Reading a nanobody interface on a MarR-type protein

The surface covered by the binder combines two short strands, an exposed loop and the beginning of a helix. It offers backbone groups for hydrogen bonding and small side chains against which larger ones can rest. It belongs to an HTH marR-type domain-containing protein from Victivallales, and the sequence may represent just one domain. The binder is a 118-residue nanobody.

Target: MGVDRTYAIRQHRRFMDSWFKLDRNYCRLLKRWDISINTLWVLEHLQRHPEGGEPAVLADQVNMLRQTMTLTLDQLEKRGYLCRTPHKTDRRRKIVTLTPPGQAFAAEVLDVVTGFELAAMEALTGEELEALVENSVKYQEAFEKSLESESKNGSGE

Starting nanobody: QVQLQESGGGLVQAGGSLRLSCAGSGRISDYDWMAWFRQAPGKEREFVSSISKNGDTTVYRDSVKGRFTIARDNAANAVYLQMNSLKPEDTAVYYCAAFSDKPGRWYWGQGTQVTVSS

Computed backbone of the complex, before any changes:
Amino acid sequence: MGVDRTYAIRQHRRFMDSWFKLDRNYCRLLKRWDISINTLWVLEHLQRHPEGGEPAVLADQVNMLRQTMTLTLDQLEKRGYLCRTPHKTDRRRKIVTLTPPGQAFAAEVLDVVTGFELAAMEALTGEELEALVENSVKYQEAFEKSLESESKNGSGE
Amino acid sequence: QVQLQESGGGLVQAGGSLRLSCAGSGRISDYDWMAWFRQAPGKEREFVSSISKNGDTTVYRDSVKGRFTIARDNAANAVYLQMNSLKPEDTAVYYCAAFSDKPGRWYWGQGTQVTVSS
Repeated sequence: MGVDRTYAIRQHRRFMDSWFKLDRNYCRLLKRWDISINTLWVLEHLQRHPEGGEPAVLADQVNMLRQTMTLTLDQLEKRGYLCRTPHKTDRRRKIVTLTPPGQAFAAEVLDVVTGFELAAMEALTGEELEALVENSVKYQEAFEKSLESESKNGSGE
Repeated sequence: QVQLQESGGGLVQAGGSLRLSCAGSGRISDYDWMAWFRQAPGKEREFVSSISKNGDTTVYRDSVKGRFTIARDNAANAVYLQMNSLKPEDTAVYYCAAFSDKPGRWYWGQGTQVTVSS
């Protein structure tokens, strides 16, 4: 049994305002290193994969437009944090890897960011944190189900 | 390509010290960086420290700064990691690695176990 639409509209505004504030706080935190949240996601991924990855595959894995990925990688390379290497079987394709300075930078950034995230979670009670996680999953599943329902209706076949 | 062999690992009590060594079968002076990584059980391999080709630049993960010192001796074809004030959290397999800017690739050793007991 769900909520009525008028109540949902009011809560939707509050929910969106909370998301915008969270995004702003991430931007404020990342300013100390002069990086974007897109760069944060790239660093998180490459730190876990020292062997590197193809830019196109990386863009798909972090849900980033390919041109945005290219700009992000260019900025990291200019700062000395990554290298591009020819692909083993097709030298026109490139593999990107973090350099030793890039590995240290990624570790610093991610350790600090994770510290803020965990501190925020610890400000909640166990019940509040469990509810936040559970309800976030529930919301995401409901959204996905609506997309799937529209897709089936649209296909009509 | 270089073959890297680590040694010097072992069991040590918290607060103790170990010195890891890494010997290369090829010339380590051919690589732009030499480095140490570590991997604890159930965790991803993580960067620990690196040293530039000429030894003039060293980089450390914050959690090991002041406790660990990396050094390279190109004449002896070796890299060292002096680990002081060891903590149980430093328990891991430690890997020597070489990095070449061209082609932008890491080359790995076999690993040596370091265990720090409380």

Nothing here is measured in a laboratory: structures and outcomes alike are computed. Numbering is sequential along each chain and follows no antibody scheme.

At the start, the binder's W33 (CDR1) lies against target P100 and P101. Its framework F37 and F47 meet target Q103, and its R61 forms a salt bridge with target D111. CDR3 runs along the strands. Every replacement below is made in the binder, on the best design so far, called the current lead.

1. In terms of predicted binding, V59N is a large improvement over the starting design. This CDR2 position rests against target A104 as either valine or asparagine, and framework F37 gains a contact with target P50. A polar amide may suit the site better, but the contacts do not explain so large a gain. The mutant becomes the current lead.

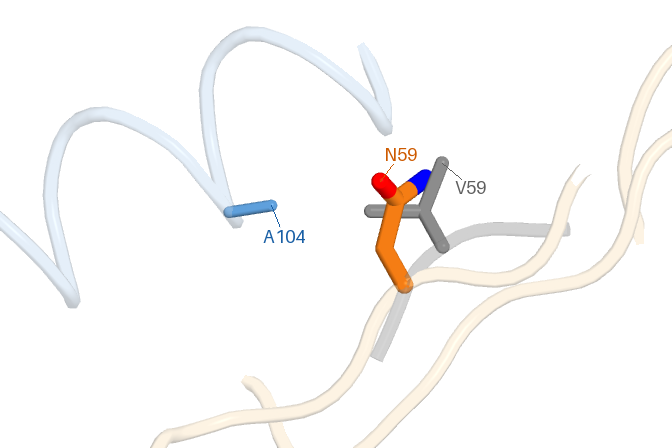
V59N beside target A104, with the old side chain gray, the new one orange and target residues blue. Only one of the repeated predictions is pictured each time, with dashes for its possible hydrogen bonds; the discussion ignores those that don't recur across predictions.

2. The G104W mutant, modelled with the target, is seemingly a much weaker binder. In the lead, this CDR3 glycine hydrogen-bonds through its backbone to target T85 and T97. With tryptophan, no reliable placement emerges. A backbone lying so close to the strands probably leaves little room for a side chain.

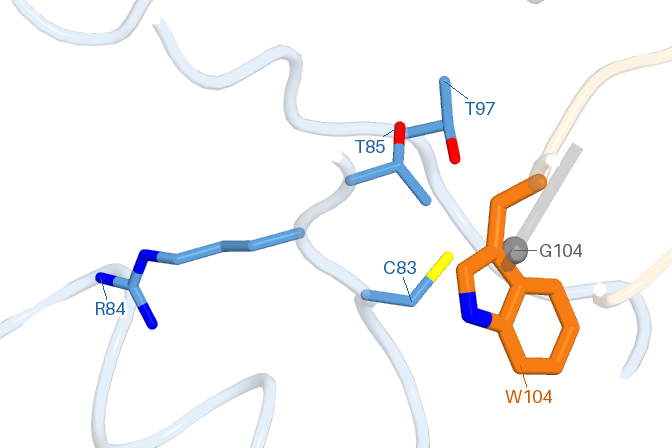
G104W with target C83, R84, T85 and T97.

3. The predicted binding outcome for F99L, against the current lead, is a large loss. The CDR3 phenylalanine lies against target T99 and P100, whereas the leucine mutant has no dependable pose. Leucine is also hydrophobic, so the ring's size and flat shape probably matter.

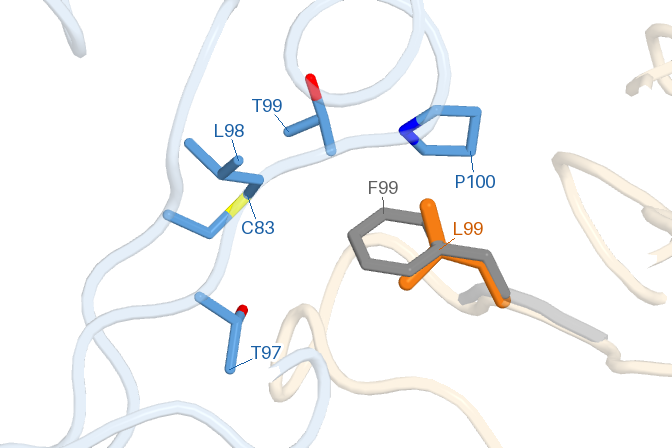
F99L laid onto the earlier pose, with target C83, T97, T99 and P100.

4. For predicted binding, F99L+P103A+G104S is a long step backward. The replacements disturb both the ring contact with target T99 and P100 and the CDR3 stretch that hydrogen-bonds to target T85 and T97. The complex cannot be modelled with confidence. Since F99L alone is so costly, we learn little about the other two.

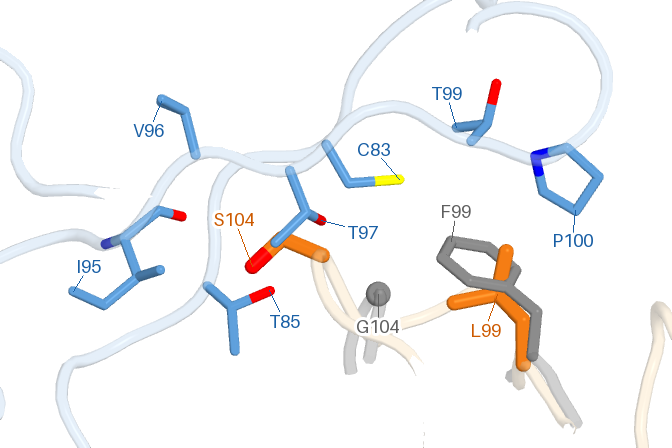
G104S and F99L laid onto the earlier pose, with target C83, T85, T97, T99 and P100.

5. Modelled in complex, S50G+N59G+G104Y appears to be a weaker binder, and it sits differently. In CDR2, position 50 loses its slight touch on target P100, and position 59 leaves target A104 to graze C83 and R84. Binder Y104 trades the strand hydrogen bonds for one to target Y81 and a contact with A104. These new contacts apparently fail to compensate, though no single replacement can be blamed.

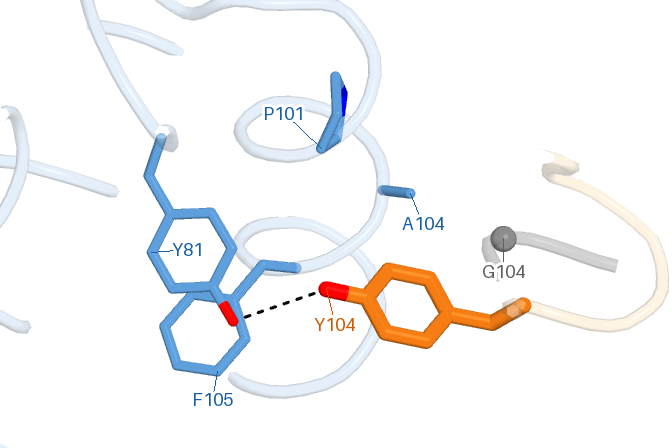
G104Y with target Y81, P101, A104 and F105, the old binder laid onto the new pose.

6. The computed outcome for P103I is a wash. The CDR3 proline has a backbone hydrogen bond to target T85, while isoleucine only brushes that residue, and binder W106 gains a contact with target P50. Neither the proline ring nor that bond seems essential. The lead keeps proline.

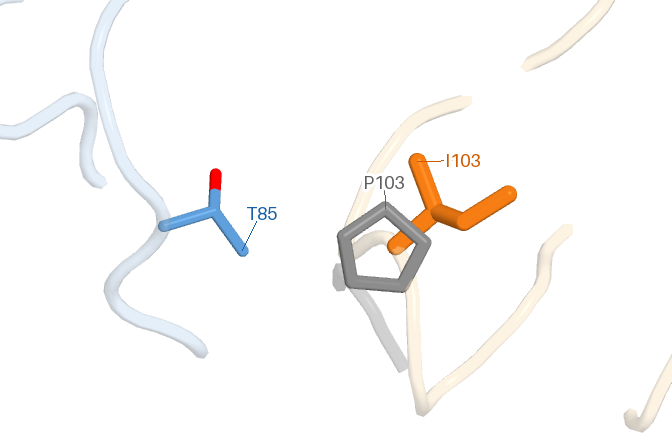
P103I beside target T85.

7. In terms of predicted binding, G104V is a step backward. Valine reaches target C83 but gives up the backbone hydrogen bonds to T85 and T97. As with tryptophan, a side chain here plausibly holds the loop off the strands, or prevents a bend that glycine makes easily.

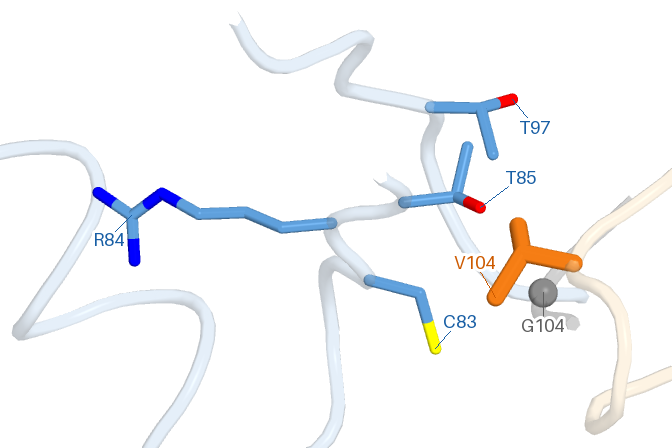
G104V with target C83, R84, T85 and T97.

8. The R105Y mutant is seemingly a stronger binder in the modelled complex. The CDR3 arginine lies against target K88, putting like charges together. Tyrosine keeps that contact, adds one with target T85 and hydrogen-bonds to the backbone of P86. Relief of repulsion and the added contacts may both help. This mutant is the new lead.

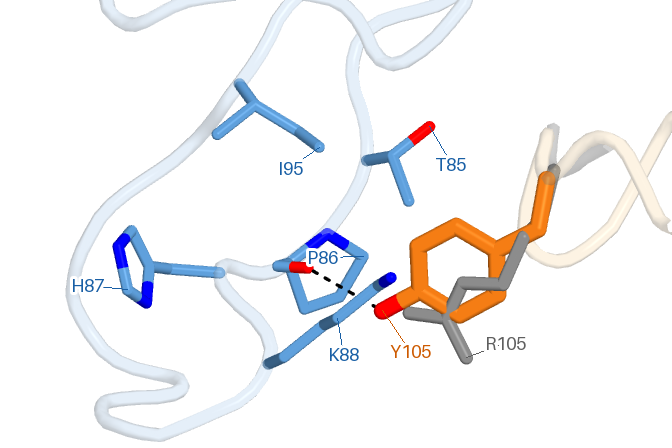
R105Y with target T85, P86, H87, K88 and I95.

9. For S50M, the predicted result against the current lead is a loss. The CDR2 serine only skims target P100, while methionine presses against both P100 and A104. More contact is not automatically better: the longer side chain may crowd a surface that already fits.

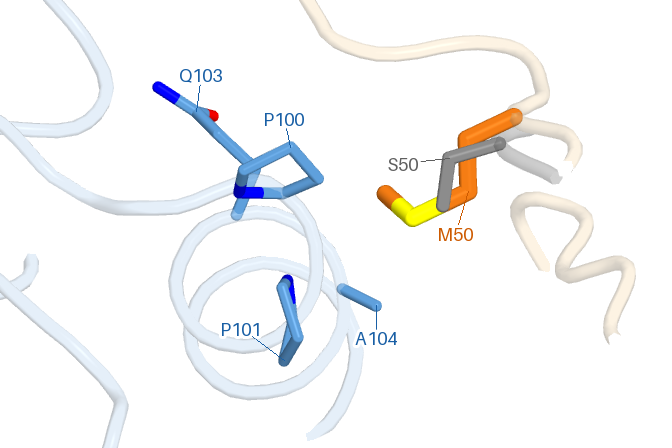
S50M with target P100, P101, Q103 and A104.

10. In predicted binding, F99R falls far behind the current lead. Phenylalanine here covers target C83, T99 and P100, and the arginine mutant finds no convincing pose. A flexible, charged side chain is probably a poor substitute for a ring on this uncharged patch.

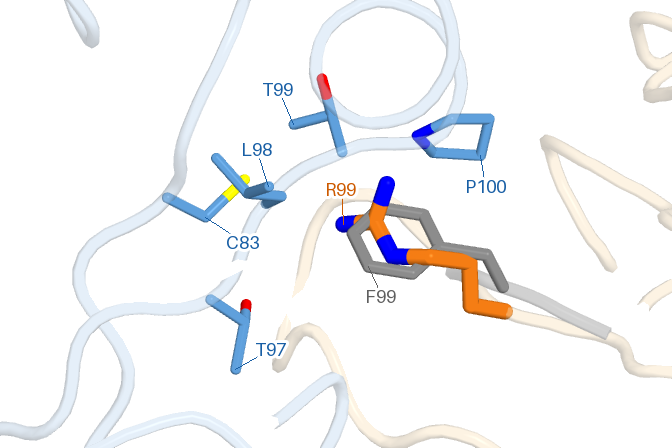
F99R laid onto the earlier pose, with target C83, T97, T99 and P100.

11. Modelled with the target, W33M looks like a much weaker binder. The CDR1 tryptophan spans target P100 and P101, and with methionine the placement becomes uncertain. Aromatic faces stack well on proline rings, which a thin, flexible chain is unlikely to mimic.

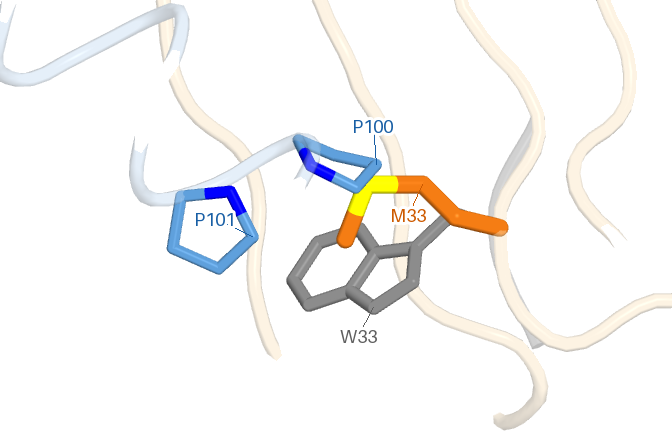
W33M laid onto the earlier pose, with target P100 and P101.

12. The computed outcome for W33L+F99P+P103G is a large loss. Both aromatic rings at target P100 disappear, along with the proline that lightly touches target T85 and P86, and no trustworthy pose remains. This agrees with the single replacements at 33 and 99, although the shares cannot be separated.

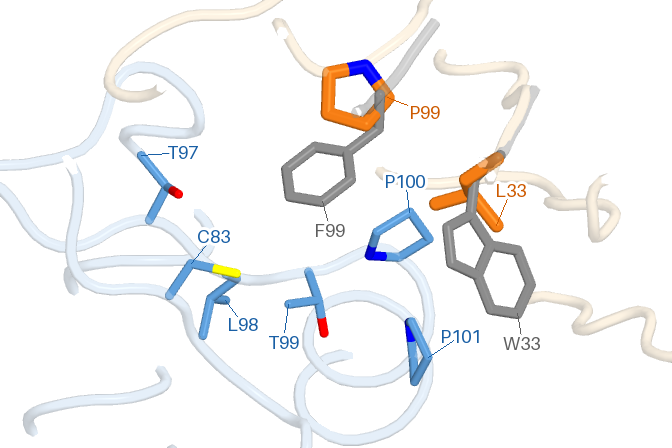
F99P and W33L laid onto the earlier pose, with target C83, T99, P100 and P101.

13. In terms of predicted binding, D101Y+P103D+W106Y improves on the current lead. All three lie in CDR3. Position 101 goes from grazing target C83 to resting on T99, while position 103 stays in light contact with target T85. Binder Y106 keeps tryptophan's contact with target P100 and hydrogen bond to the L98 backbone, and also reaches P50. Meanwhile, binder Y105 loosens from target T85 and loses its hydrogen bond to P86. The gain belongs to the set, and all three are carried forward.

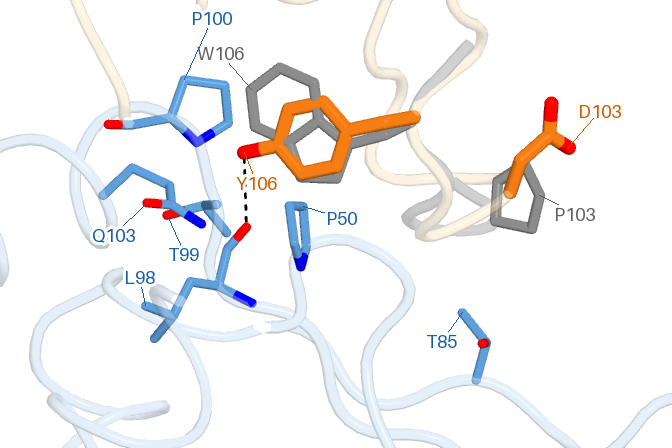
W106Y and P103D with target P50, T85, L98, T99, P100 and Q103.

14. The modelled F99L+Y105E+Y106E mutant is seemingly a weaker binder, in a different pose. Position 99 moves from target T99 and P100 to G80 and P101. Position 105 loses its faint contacts around target K88, and position 106 leaves target P50, L98 and P100 for R79. Removing three rings probably undoes the original fit, but F99L confounds any verdict on the glutamates.

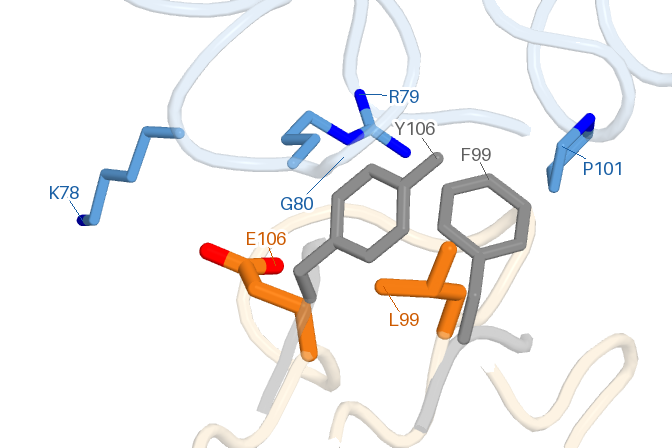
F99L and Y106E with target K78, R79, G80 and P101, the old binder laid onto the new pose.

15. The predicted outcome for Y101R is about level with the current lead. Arginine contacts target C83 in place of tyrosine's T99, and binder F99 also picks up C83. The ring at 101 seems dispensable, but the lead is unchanged.

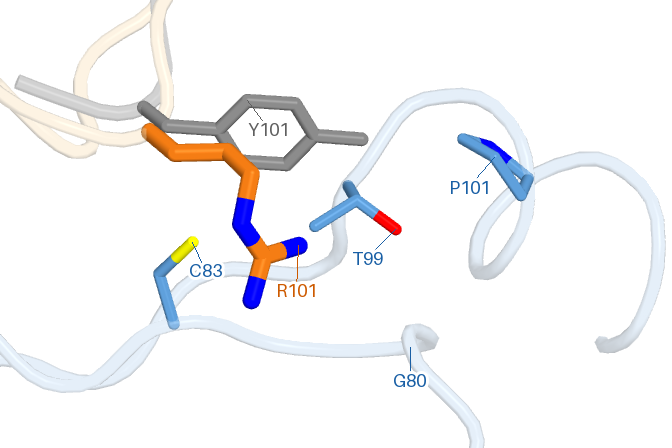
Y101R with target G80, C83, T99 and P101.

16. For predicted binding, Y101S is neither a gain nor a loss. Serine gives up target T99 and only brushes C83 and T85. Binder F99 gains target C83, and D103 forms a backbone hydrogen bond to target T85. These small adjustments may offset the lost ring. Tyrosine stays.

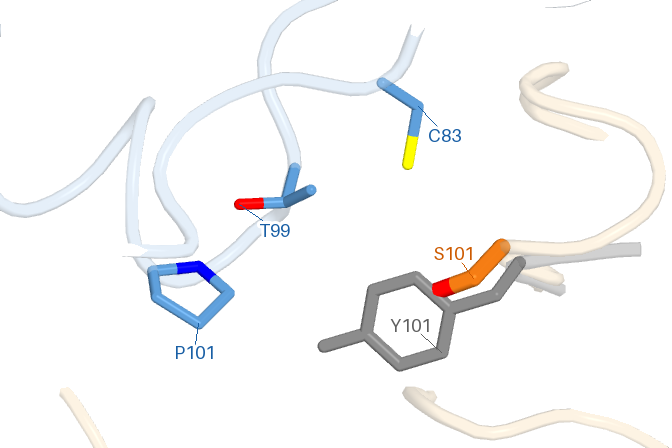
Y101S with target C83, T99 and P101.

17. The Y101N mutant, modelled in complex, is seemingly no different as a binder. Asparagine meets target C83 instead of T99, and binder F99 and D103 gain the same contacts as with serine. Side chains of quite different size and charge evidently serve here. The lead stands.

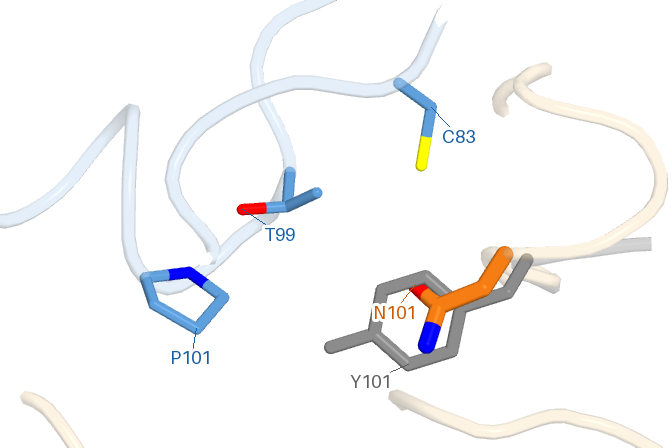
Y101N with target C83, T99 and P101.

The best design overall is mutant 13, which carries V59N+D101Y+P103D+R105Y+W106Y. It is predicted to bind far better than the start, with a confidently modelled interface.

Final nanobody: QVQLQESGGGLVQAGGSLRLSCAGSGRISDYDWMAWFRQAPGKEREFVSSISKNGDTTNYRDSVKGRFTIARDNAANAVYLQMNSLKPEDTAVYYCAAFSYKDGYYYWGQGTQVTVSS

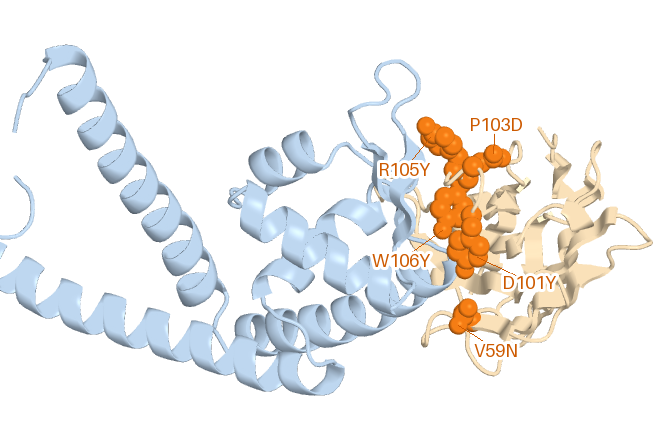
The whole final complex, target pale blue and binder pale orange, with side chains that differ from the start as orange spheres.

What does this target want? The predictions favor aromatic rings around its P100: tryptophan at binder position 33, phenylalanine at 99, and a ring at 106 that also hydrogen-bonds to the target's L98 backbone. They favor glycine at binder 104, whose backbone bonds to target T97. They prefer asparagine to valine at 59, beside target A104, and tyrosine to arginine at 105, near target K88. Binder 101 and 103 appear tolerant. The framework contacts of F37 and F47 with target Q103, W108 with P50, and R61 with D111 are present in both the starting and final models, though no replacement tests them.

The predictions argue against non-aromatic residues at binder 33 or 99, added bulk at 104, a long side chain at 50, and a positive charge facing the target's K88.